# Minibinder interface with ribosomal protein S18-alanine N-acetyltransferase

The surface covered by the binder was a run of loops and neighbouring strands, mixing exposed hydrophobic side chains with acidic ones, on ribosomal protein S18-alanine N-acetyltransferase from Pseudomonadota. A helical minibinder of 93 residues lay across it, using its second and third helices and its C-terminal tail. All structures and binding outcomes here were computed, and none was measured.

Target sequence: MAHTVRPASPVDASGLAAIDTRVNISPWTETQFAAACAGGEGNHAWALVVEEDGRLEGFVVVSQVLDEATLLSIAIAPPQQRRGLGRLLLSAALARAQRDGAQRCLLEVRETNVAARRLYTENGFALDGVRKNYYPCEGGREDAVLMSKELKGTANECA

Starting binder: MSLAEEVDRLERRLDELEARFERADEDNADPYFEISEDLAVLFRGLYRAYKAVKDRDDEDDRRLRIHIIELLRRWGRFYKENERMLRRQMNRQ

A model of the two together, with the target as the first chain:
């Protein structure tokens, strides 16, 4: 019934890699997740996880430099249900990024990932452009869509 | 030694990593992974320098703070480009 969103910790890295392997064509390694899960002041990246009954159901990874946050990855484990888990994670990540001083959040999403693009658009992200140089053309039409959201005005609405 | 000298050292390190990125073979993921690890270490140095100067108001510290901010923004742009190359390597099948 209830979901818990919390910061990731180092013991989560293998579980996040397992989720990522199930849902992404190019999954991050456990080592890459370990860096985001390390926490601590001075690390540019951090992660939040969502749990239900002690089971990891999804994650979001953010890199933040000064006033700019970048959503590097967001994933929900395939057992469907809780379509709202992506929104929950995104909202929590944006709130933390804003508390940490971010004035913008940036992201890149595959052109064909309609569900993620809808999630981002519904949560105030706008189109910034398209990056074509990353898709060598193996029948591939996988442009990257660049999106961003301003965060400065949203601090007053979290209360 | 001095904060300004440390910032110059961090900038040279960033220059070195960018040069290494430019020379990397796009078909080999190892350089991009190594650069990513070194960028994380470099970020901690830049962040520490930023914290040391961010609330200071004298003219020399203000100029140094502006330089550190420029380096952090440059770091961020480069980090994203390097991570994109790692993802391209994993997708090239």
């Amino acid at each position: 019934m209830a979901h818990t969103v919390r910061p990731a910790s180092p013991v989560d890295a293998s579980g996040l890699a397992a989720i990522d392997t199930r849902v992404n064509i190019s999954p991050w390694t456990e080592t890459q997740f370990a860096a985001a899960c390390a926490g601590g002041e001075g690390n540019h990246a951090w992660a939040l996880v969502v749990e239900e009954d002690g089971r990891l159901e999804g994650f979001v990874v953010v890199s933040q430099v000064l006033d700019e946050a970048t959503l590097l990855s967001i994933a929900i484990a395939p057992p469907q249900q809780r379509r709202g888990l992506g929104r929950l994670l995104l909202s929590a990540a944006l709130a933390r990024a804003q508390r940490d001083g971010a004035q913008r959040c940036l992201l890149e999403v595959r052109e064909t990932n309609v569900a993620a693009r809808r999630l981002y658009t519904e949560n105030g992200f706008a189109l910034d452009g398209v990056r074509k140089n990353y898709y060598p053309c193996e029948g591939g039409r996988e442009d990257a869509v660049l999106m961003s959201k301003e965060l400065k005005g949203t601090a007053n609405e979290c209360a | 030694m001095s904060l300004a000298e440390e910032v110059d050292r961090l900038e040279r390190r960033l220059d070195e990593l960018e040069a290494r990125f430019e020379r990397a073979d796009e078909d080999n993921a190892d350089p991009y992974f190594e650069i990513s690890e070194d960028l994380a270490v470099l970020f901690r140095g830049l962040y520490r320098a930023y914290k040391a100067v961010k609330d200071r108001d004298d003219e020399d510290d203000r100029r140094l703070r502006i330089h550190i901010i420029e380096l952090l923004r440059r770091w961020g742009r480069f980090y994203k480009e390097n991570e994109r190359m790692l993802r391209r390597q994993m997708n090239r099948q």

Each round made one or more replacements in the parent, meaning the best design up to that point, and was compared with it. Replacements always refer to the binder.

## The target's H44 loop and the rim near W28

Round 1 evaluated F43Y in helix 2, where the phenylalanine rested against target G42, N43, H44 and V65. The resulting binder was predicted to be about as tight as the parent, which was retained. Tyrosine touched the same four residues, and binder M90 picked up target W28. The ring presumably did the work, since the hydroxyl made no new hydrogen bond to the target.

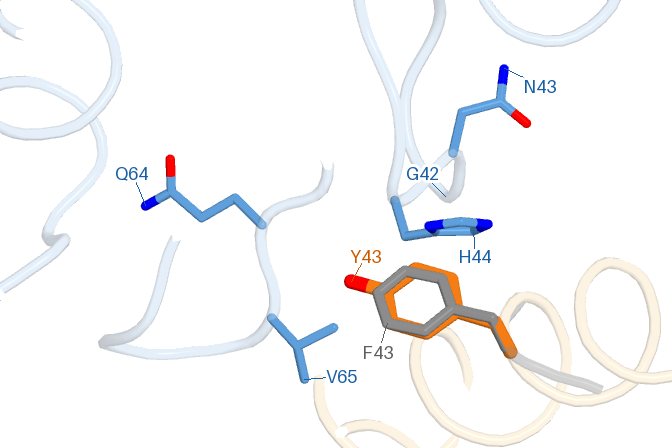
F43Y beside target G42, N43, H44 and V65, with the old side chain in gray, the new one in orange and target residues in blue. Each close-up shows one of several predicted models, with close polar atoms joined by dashes; the text goes by what most predictions agree on, which may be fewer bonds.

Round 2 introduced R44T + E81W + R87A, at positions that only grazed the target: R44 at G42 and N43, E81 at R131, and R87 at S26. Predicted affinity was compromised. Binder W81 met target Y134 and binder A87 met target W28, while T44 had no lasting contact. The binder also moved, costing its Y47 the hydrogen bond and packing with target E41. The new contacts may not have repaid that loss, though no single replacement could be blamed.

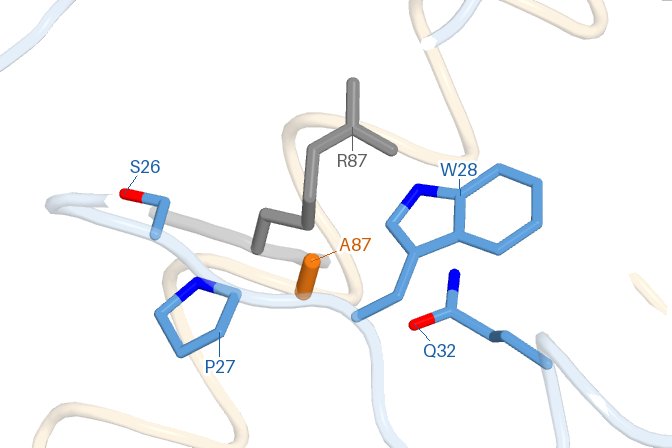
R87A near target S26, P27, W28 and Q32, with the old binder laid onto the new pose.

Round 3 combined L72M + E81A + N91A. Binder L72 lay against target V65 and L66, E81 was marginal, and N91 touched target I25 and hydrogen-bonded to S26. In the model, this variant bound much like the parent and was not adopted. Methionine kept only target L66, A81 made no contact, and A91 merely brushed target S26 and P136. Binder F33 and M90 gained target Q32 and W28, respectively, perhaps offsetting the losses.

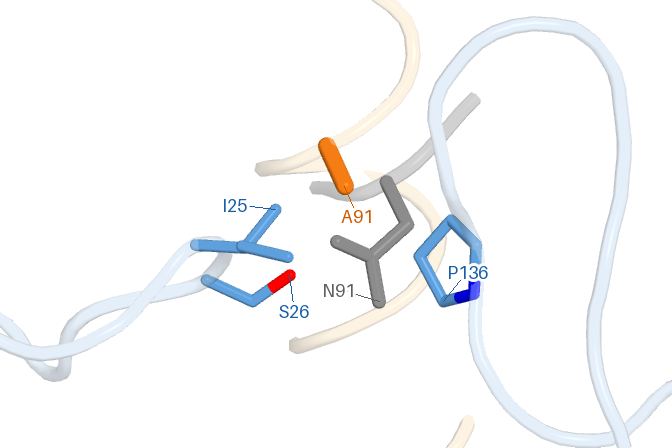
N91A beside target I25, S26 and P136.

## The target's strands and the binder's flanking contacts

Round 4 applied L72F + Y79H + K80F along helix 3. Besides the leucine's contacts with target V65 and L66, binder Y79 touched target H44, and K80 lay on target T70 and formed a salt bridge with E68. Binding was predicted to be reduced. F72 and H79 kept their partners, and F80 touched target T70 and L72 but could not pair with the acid. Losing that salt bridge was a plausible cause, although the three changes were not separated.

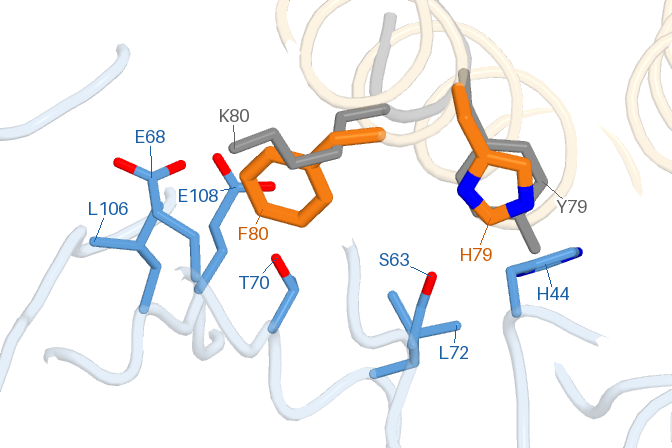
K80F and Y79H among target H44, E68, T70 and L72.

Round 5 evaluated A40N + I69V + M90I. A40 in helix 2 had no lasting contact, I69 in helix 3 leaned on target L66, and M90 in the tail skimmed target S26, P27 and T29. The result was a tighter predicted binder and became the parent. N40 hydrogen-bonded to target H44 and I90 settled against target P136, while V69 nearly let go of L66. Binder F33 gained target Q32, and N91 lost its bond to target S26. A polar partner for the histidine and a nonpolar one for the proline both made chemical sense, but the credit belonged to the set.

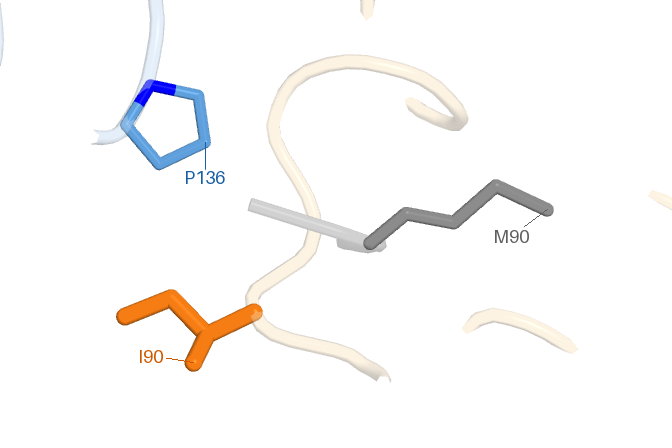
M90I beside target P136, with the old binder laid onto the new pose.

Round 6 introduced E83H in helix 3, where the glutamate only brushed target W28 and Q32. Predicted affinity was conserved, and the parent stayed. Histidine lay against target W28 and L72 and hydrogen-bonded to the backbone of the latter, while binder R87 gained polar contacts with target D20, S26 and S73. The contacts did not explain why these additions brought no benefit.

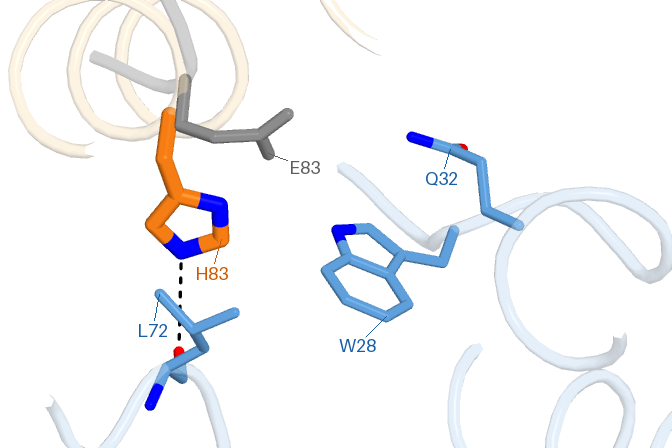
E83H near target W28, Q32 and L72.

Round 7 combined F43L + E83R + R88Q. F43 covered target G42 to H44 and V65, and E83 was marginal. R88 lay on target Y134, bonded to its backbone, and used its own backbone to bond to the like-charged target R141. The variant was modelled as binding far more loosely. Leucine kept only target H44, Q88 lost contact, and R83 touched target L72 and paired with E108. The binder shifted, and its Y47 no longer lay against target E41 and G42. The smaller side chain at position 43 may have undermined the seating of helix 2, but it was not tested alone.

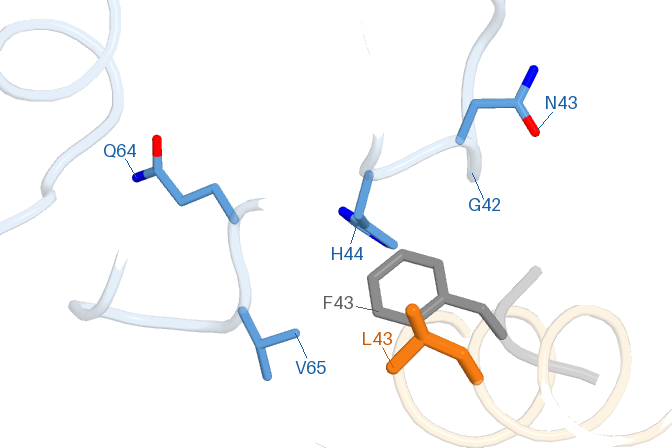
F43L beside target G42, N43, H44 and V65.

Round 8 applied E83Y to the same glutamate at the edge of target W28 and Q32. Binding was predicted to be maintained, leaving the parent in place. Like histidine, tyrosine touched target W28 and L72 and bonded to that leucine's backbone. Binder E26 also paired with target R141. In this pose, the site seemed to accept a ring without rewarding it.

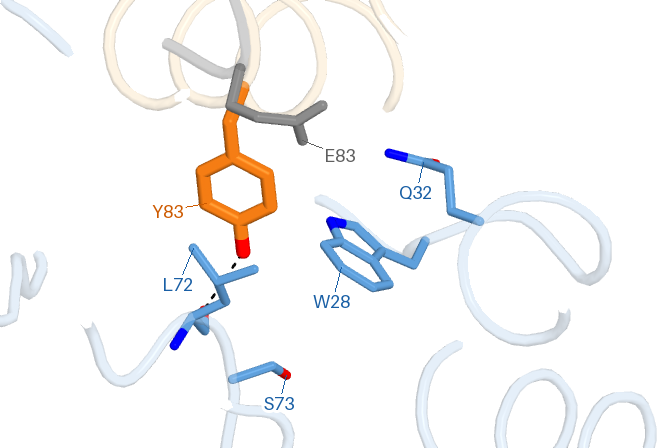
E83Y near target W28, Q32, L72 and S73.

## The target's acidic residues and the Y134 loop

Round 9 evaluated E37L + R84Q + R87Y. E37 grazed target T31. R84 touched target E108, R131 and Y134, forming a salt bridge with the glutamate, and R87 made backbone-mediated hydrogen bonds with target S26 and L72. The resulting binder was predicted to be looser than the parent. In a shifted pose, L37 touched nothing, Q84 lay against target Y134 and Y135, and Y87 against target W28 and Q32. Exchanging a charge pair and hydrogen bonds for packing appeared to be a poor trade.

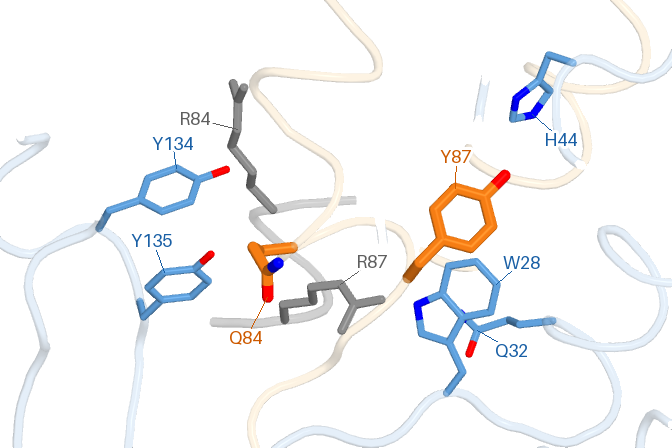
R87Y and R84Q near target W28, Q32, Y134 and Y135, with the old binder laid onto the new pose.

Round 10 introduced R73F + R84Q + R87E. Binder R73 lay along target L66 and paired with D67, R84 paired with target E108, and R87 bonded to target S26 and L72. Predicted affinity was severely compromised. The model could not place the binder reliably, so no new contacts could be read. Removing two salt-bridging arginines and making a third acidic probably suited this acid-bearing surface badly.

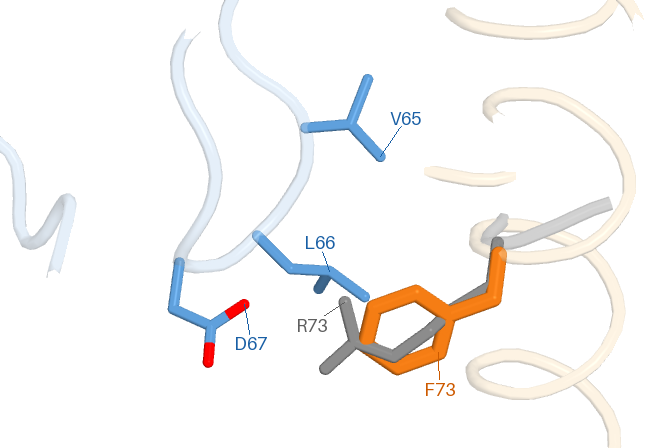
R73F near target V65, L66 and D67, with the variant laid onto the earlier design's pose.

Round 11 combined F33L + Y47W + R88Y. F33 touched target T29 and Q32, Y47 lay on target E41 and G42 and hydrogen-bonded to the glutamate, and R88 engaged target Y134 and R141. This variant was expected to bind more loosely. L33 only skimmed target Q32, and W47 kept the packing without the hydrogen bond. Y88 touched target P136 and bonded to R141. Losses on helix 2, including the hydroxyl that suited target E41, were a possible explanation.

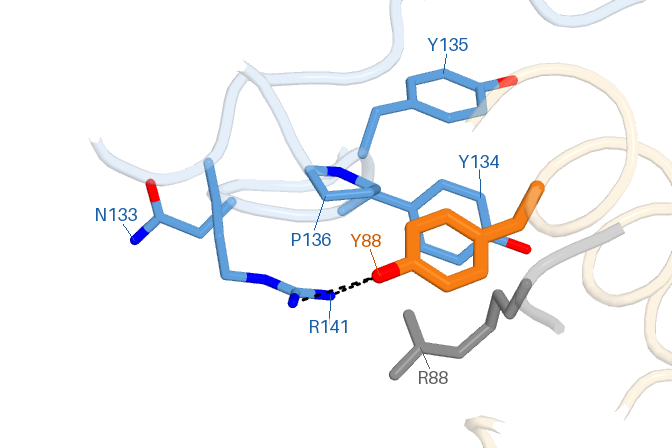
R88Y beside target Y134, P136 and R141.

Round 12 applied F33Y + K80E + Q89N. F33 touched target T29 and Q32, K80 paired with target E68 and lay on T70, and Q89 grazed target S26 and P136. Binding was predicted to be reduced. Y33 kept both contacts and N89 had none. E80 still touched target T70, but now put an acid where target E68 had found a positive partner. As in round 4, the lost salt bridge was the likeliest cause, though again it was not isolated.

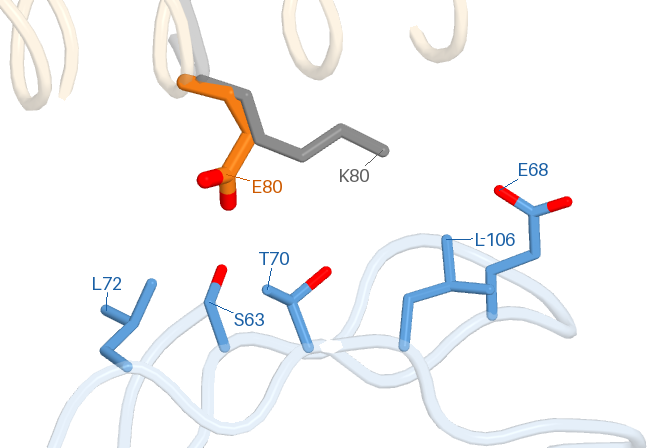
K80E among target S63, E68, T70 and L72.

## The target's V65 and L66 and the binder's C-terminal end

Round 13 evaluated L72P alone, replacing the binder leucine that rested on target V65 and L66. The result was a far looser predicted binder, with no dependable placement on the target. Proline lacks the backbone NH that a helix needs, so it probably distorted helix 3 as well as removing a hydrophobic contact.

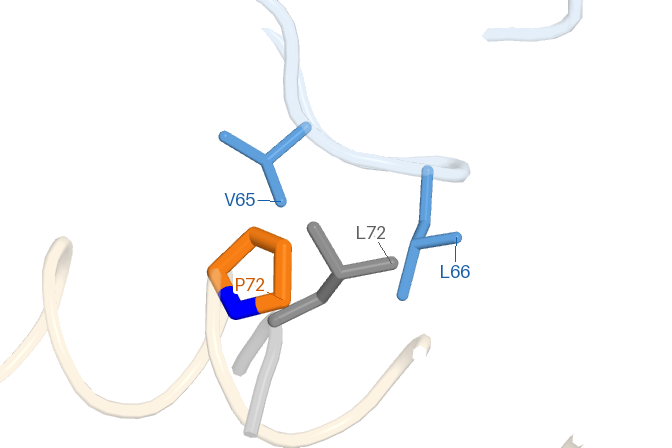
L72P near target V65 and L66, with the variant laid onto the earlier design's pose.

Round 14 introduced R88F into the tail, where the arginine touched target Y134, bonded to its backbone and to R141, and sat close to the latter's positive charge. Predicted affinity was improved, and this design became the parent. F88 itself made no lasting contact. Instead the binder resettled, bringing its R44 onto target G42, K80 onto target L106 and E83 onto target L72. Some packing was lost, including binder F33 with target Q32 and K80 with target T70. The gain may have come from this new seating. Relief of charge repulsion could have helped, but glutamine and tyrosine had also removed the charge, within sets that fared worse.

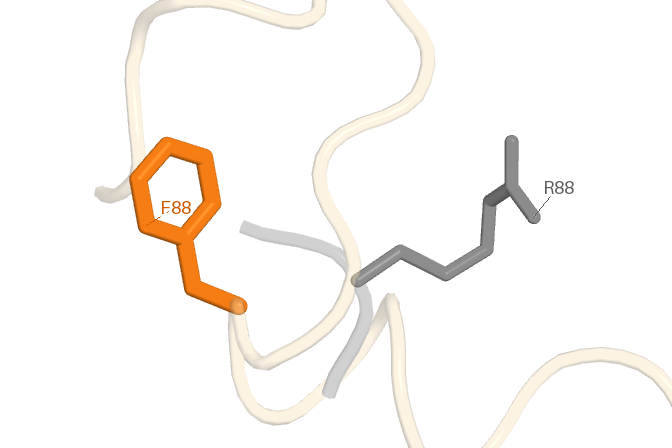
R88F, with the old binder laid onto the new pose and no target residue close enough to be drawn.

Round 15 returned to E83H, with the glutamate now lying against target L72. The variant was modelled as binding more loosely than the parent. Histidine kept that contact, but the binder moved: its R84 lost a hydrogen bond to the backbone of target E108, and its Q89 lost both bond and packing with target S26. A replacement that was neutral in round 6 apparently disturbed the newer arrangement.

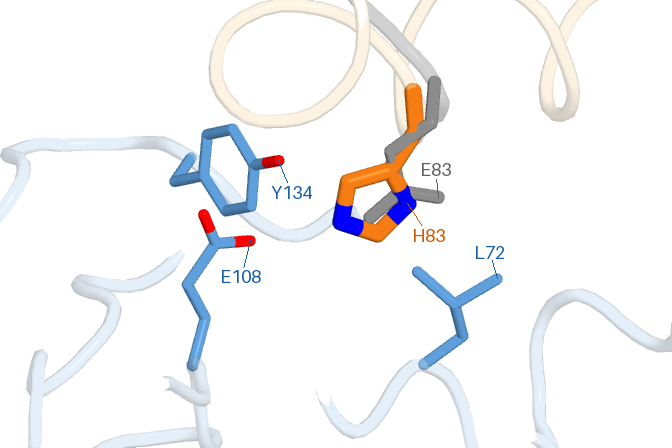
E83H near target L72, E108 and Y134.

Round 16 applied F43Y to the current parent, whose phenylalanine still covered target G42 to H44 and V65. Binding was predicted to be reduced. Tyrosine kept all four contacts, yet the binder shifted and its R44, K80 and E83 lost the packing gained in round 14. New contacts, including binder F88 with target P136, did not compensate. The hydroxyl tolerated in round 1 seemed less compatible with this seating.

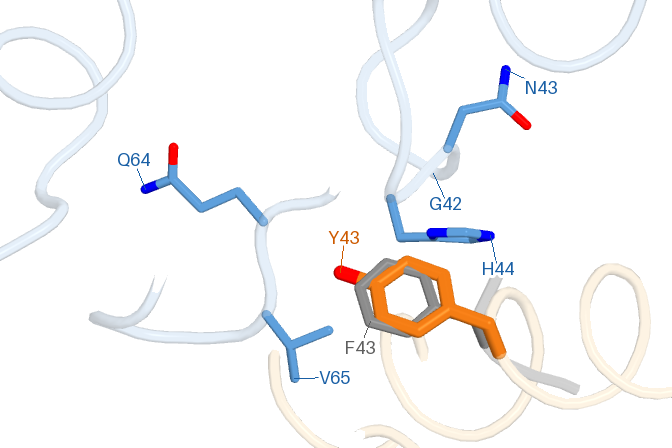
F43Y beside target G42, N43, H44 and V65.

Round 17 evaluated L72M alone, where the binder leucine now touched only target L66. The resulting binder was predicted to be looser than the parent. Methionine kept that contact, but the pose changed. Binder K80 left target L106, E83 left target L72, and R84 lost its bond to the backbone of target E108 and approached the like-charged R131. F88 reached target P136 and R141 without a net benefit. Leucine's branched shape may have held this pose better, a preference not evident in the combined changes of round 3.

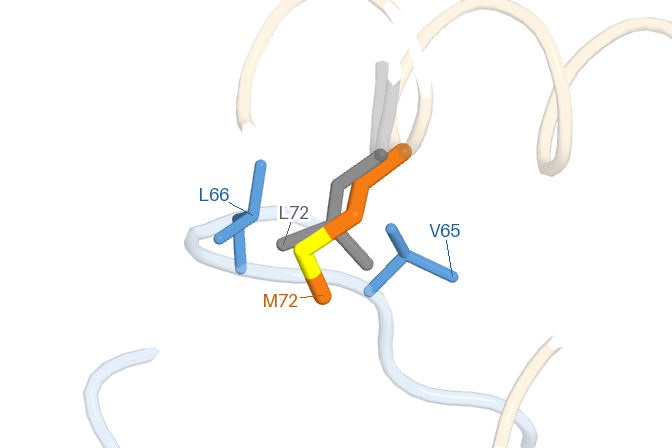
L72M beside target V65 and L66.

## What the target wants from a binder

The best design came from round 14 and carried A40N + I69V + M90I + R88F. It was predicted to bind far better than the starting binder, with a confidently modelled interface.

Final binder: MSLAEEVDRLERRLDELEARFERADEDNADPYFEISEDLNVLFRGLYRAYKAVKDRDDEDDRRLRIHIVELLRRWGRFYKENERMLRFQINRQ

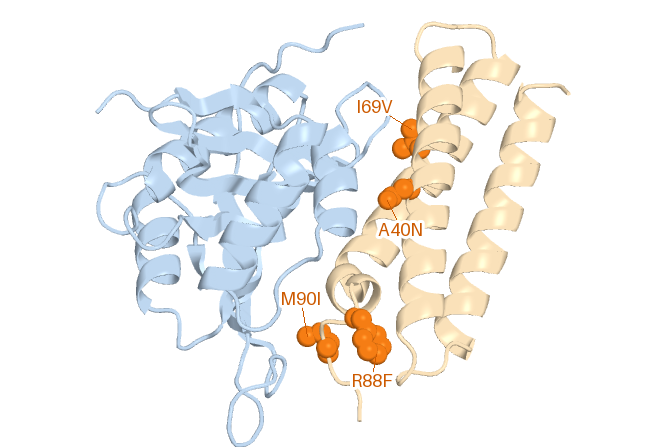
The whole final complex, with the target in pale blue, the binder in pale orange and the side chains that differ from the start as orange spheres.

The predictions favored an aromatic and hydrophobic centre: binder F43 over target G42 to H44 and V65, and binder L72 against target L66. Binder W75, never varied, also covered target H44 and V65, and Y79 touched H44. Beside these sat polar partners, with binder N40 bonded to target H44, and binder Y47 and the unvaried K51 engaging target E41.

Along helix 3, the predictions favored positive side chains facing the target's acids: binder R73 for D67, K80 for E68 and R84 for E108. Every variant that removed one of these, or the R87 that finally lay against target W28 and Q32, fared worse, although all carried other replacements too. In the tail, phenylalanine at position 88 was the only replacement to improve predicted binding on its own, apparently by an indirect route.

The predictions argued against proline within helix 3, an acid facing target E68, and probably a smaller side chain at binder position 43. Extra contacts from a ring at binder position 83 earned nothing. In the final pose, even F43Y and L72M weakened predicted binding, so the results favored keeping that centre intact and rechecking any tolerated replacement once the binder has moved.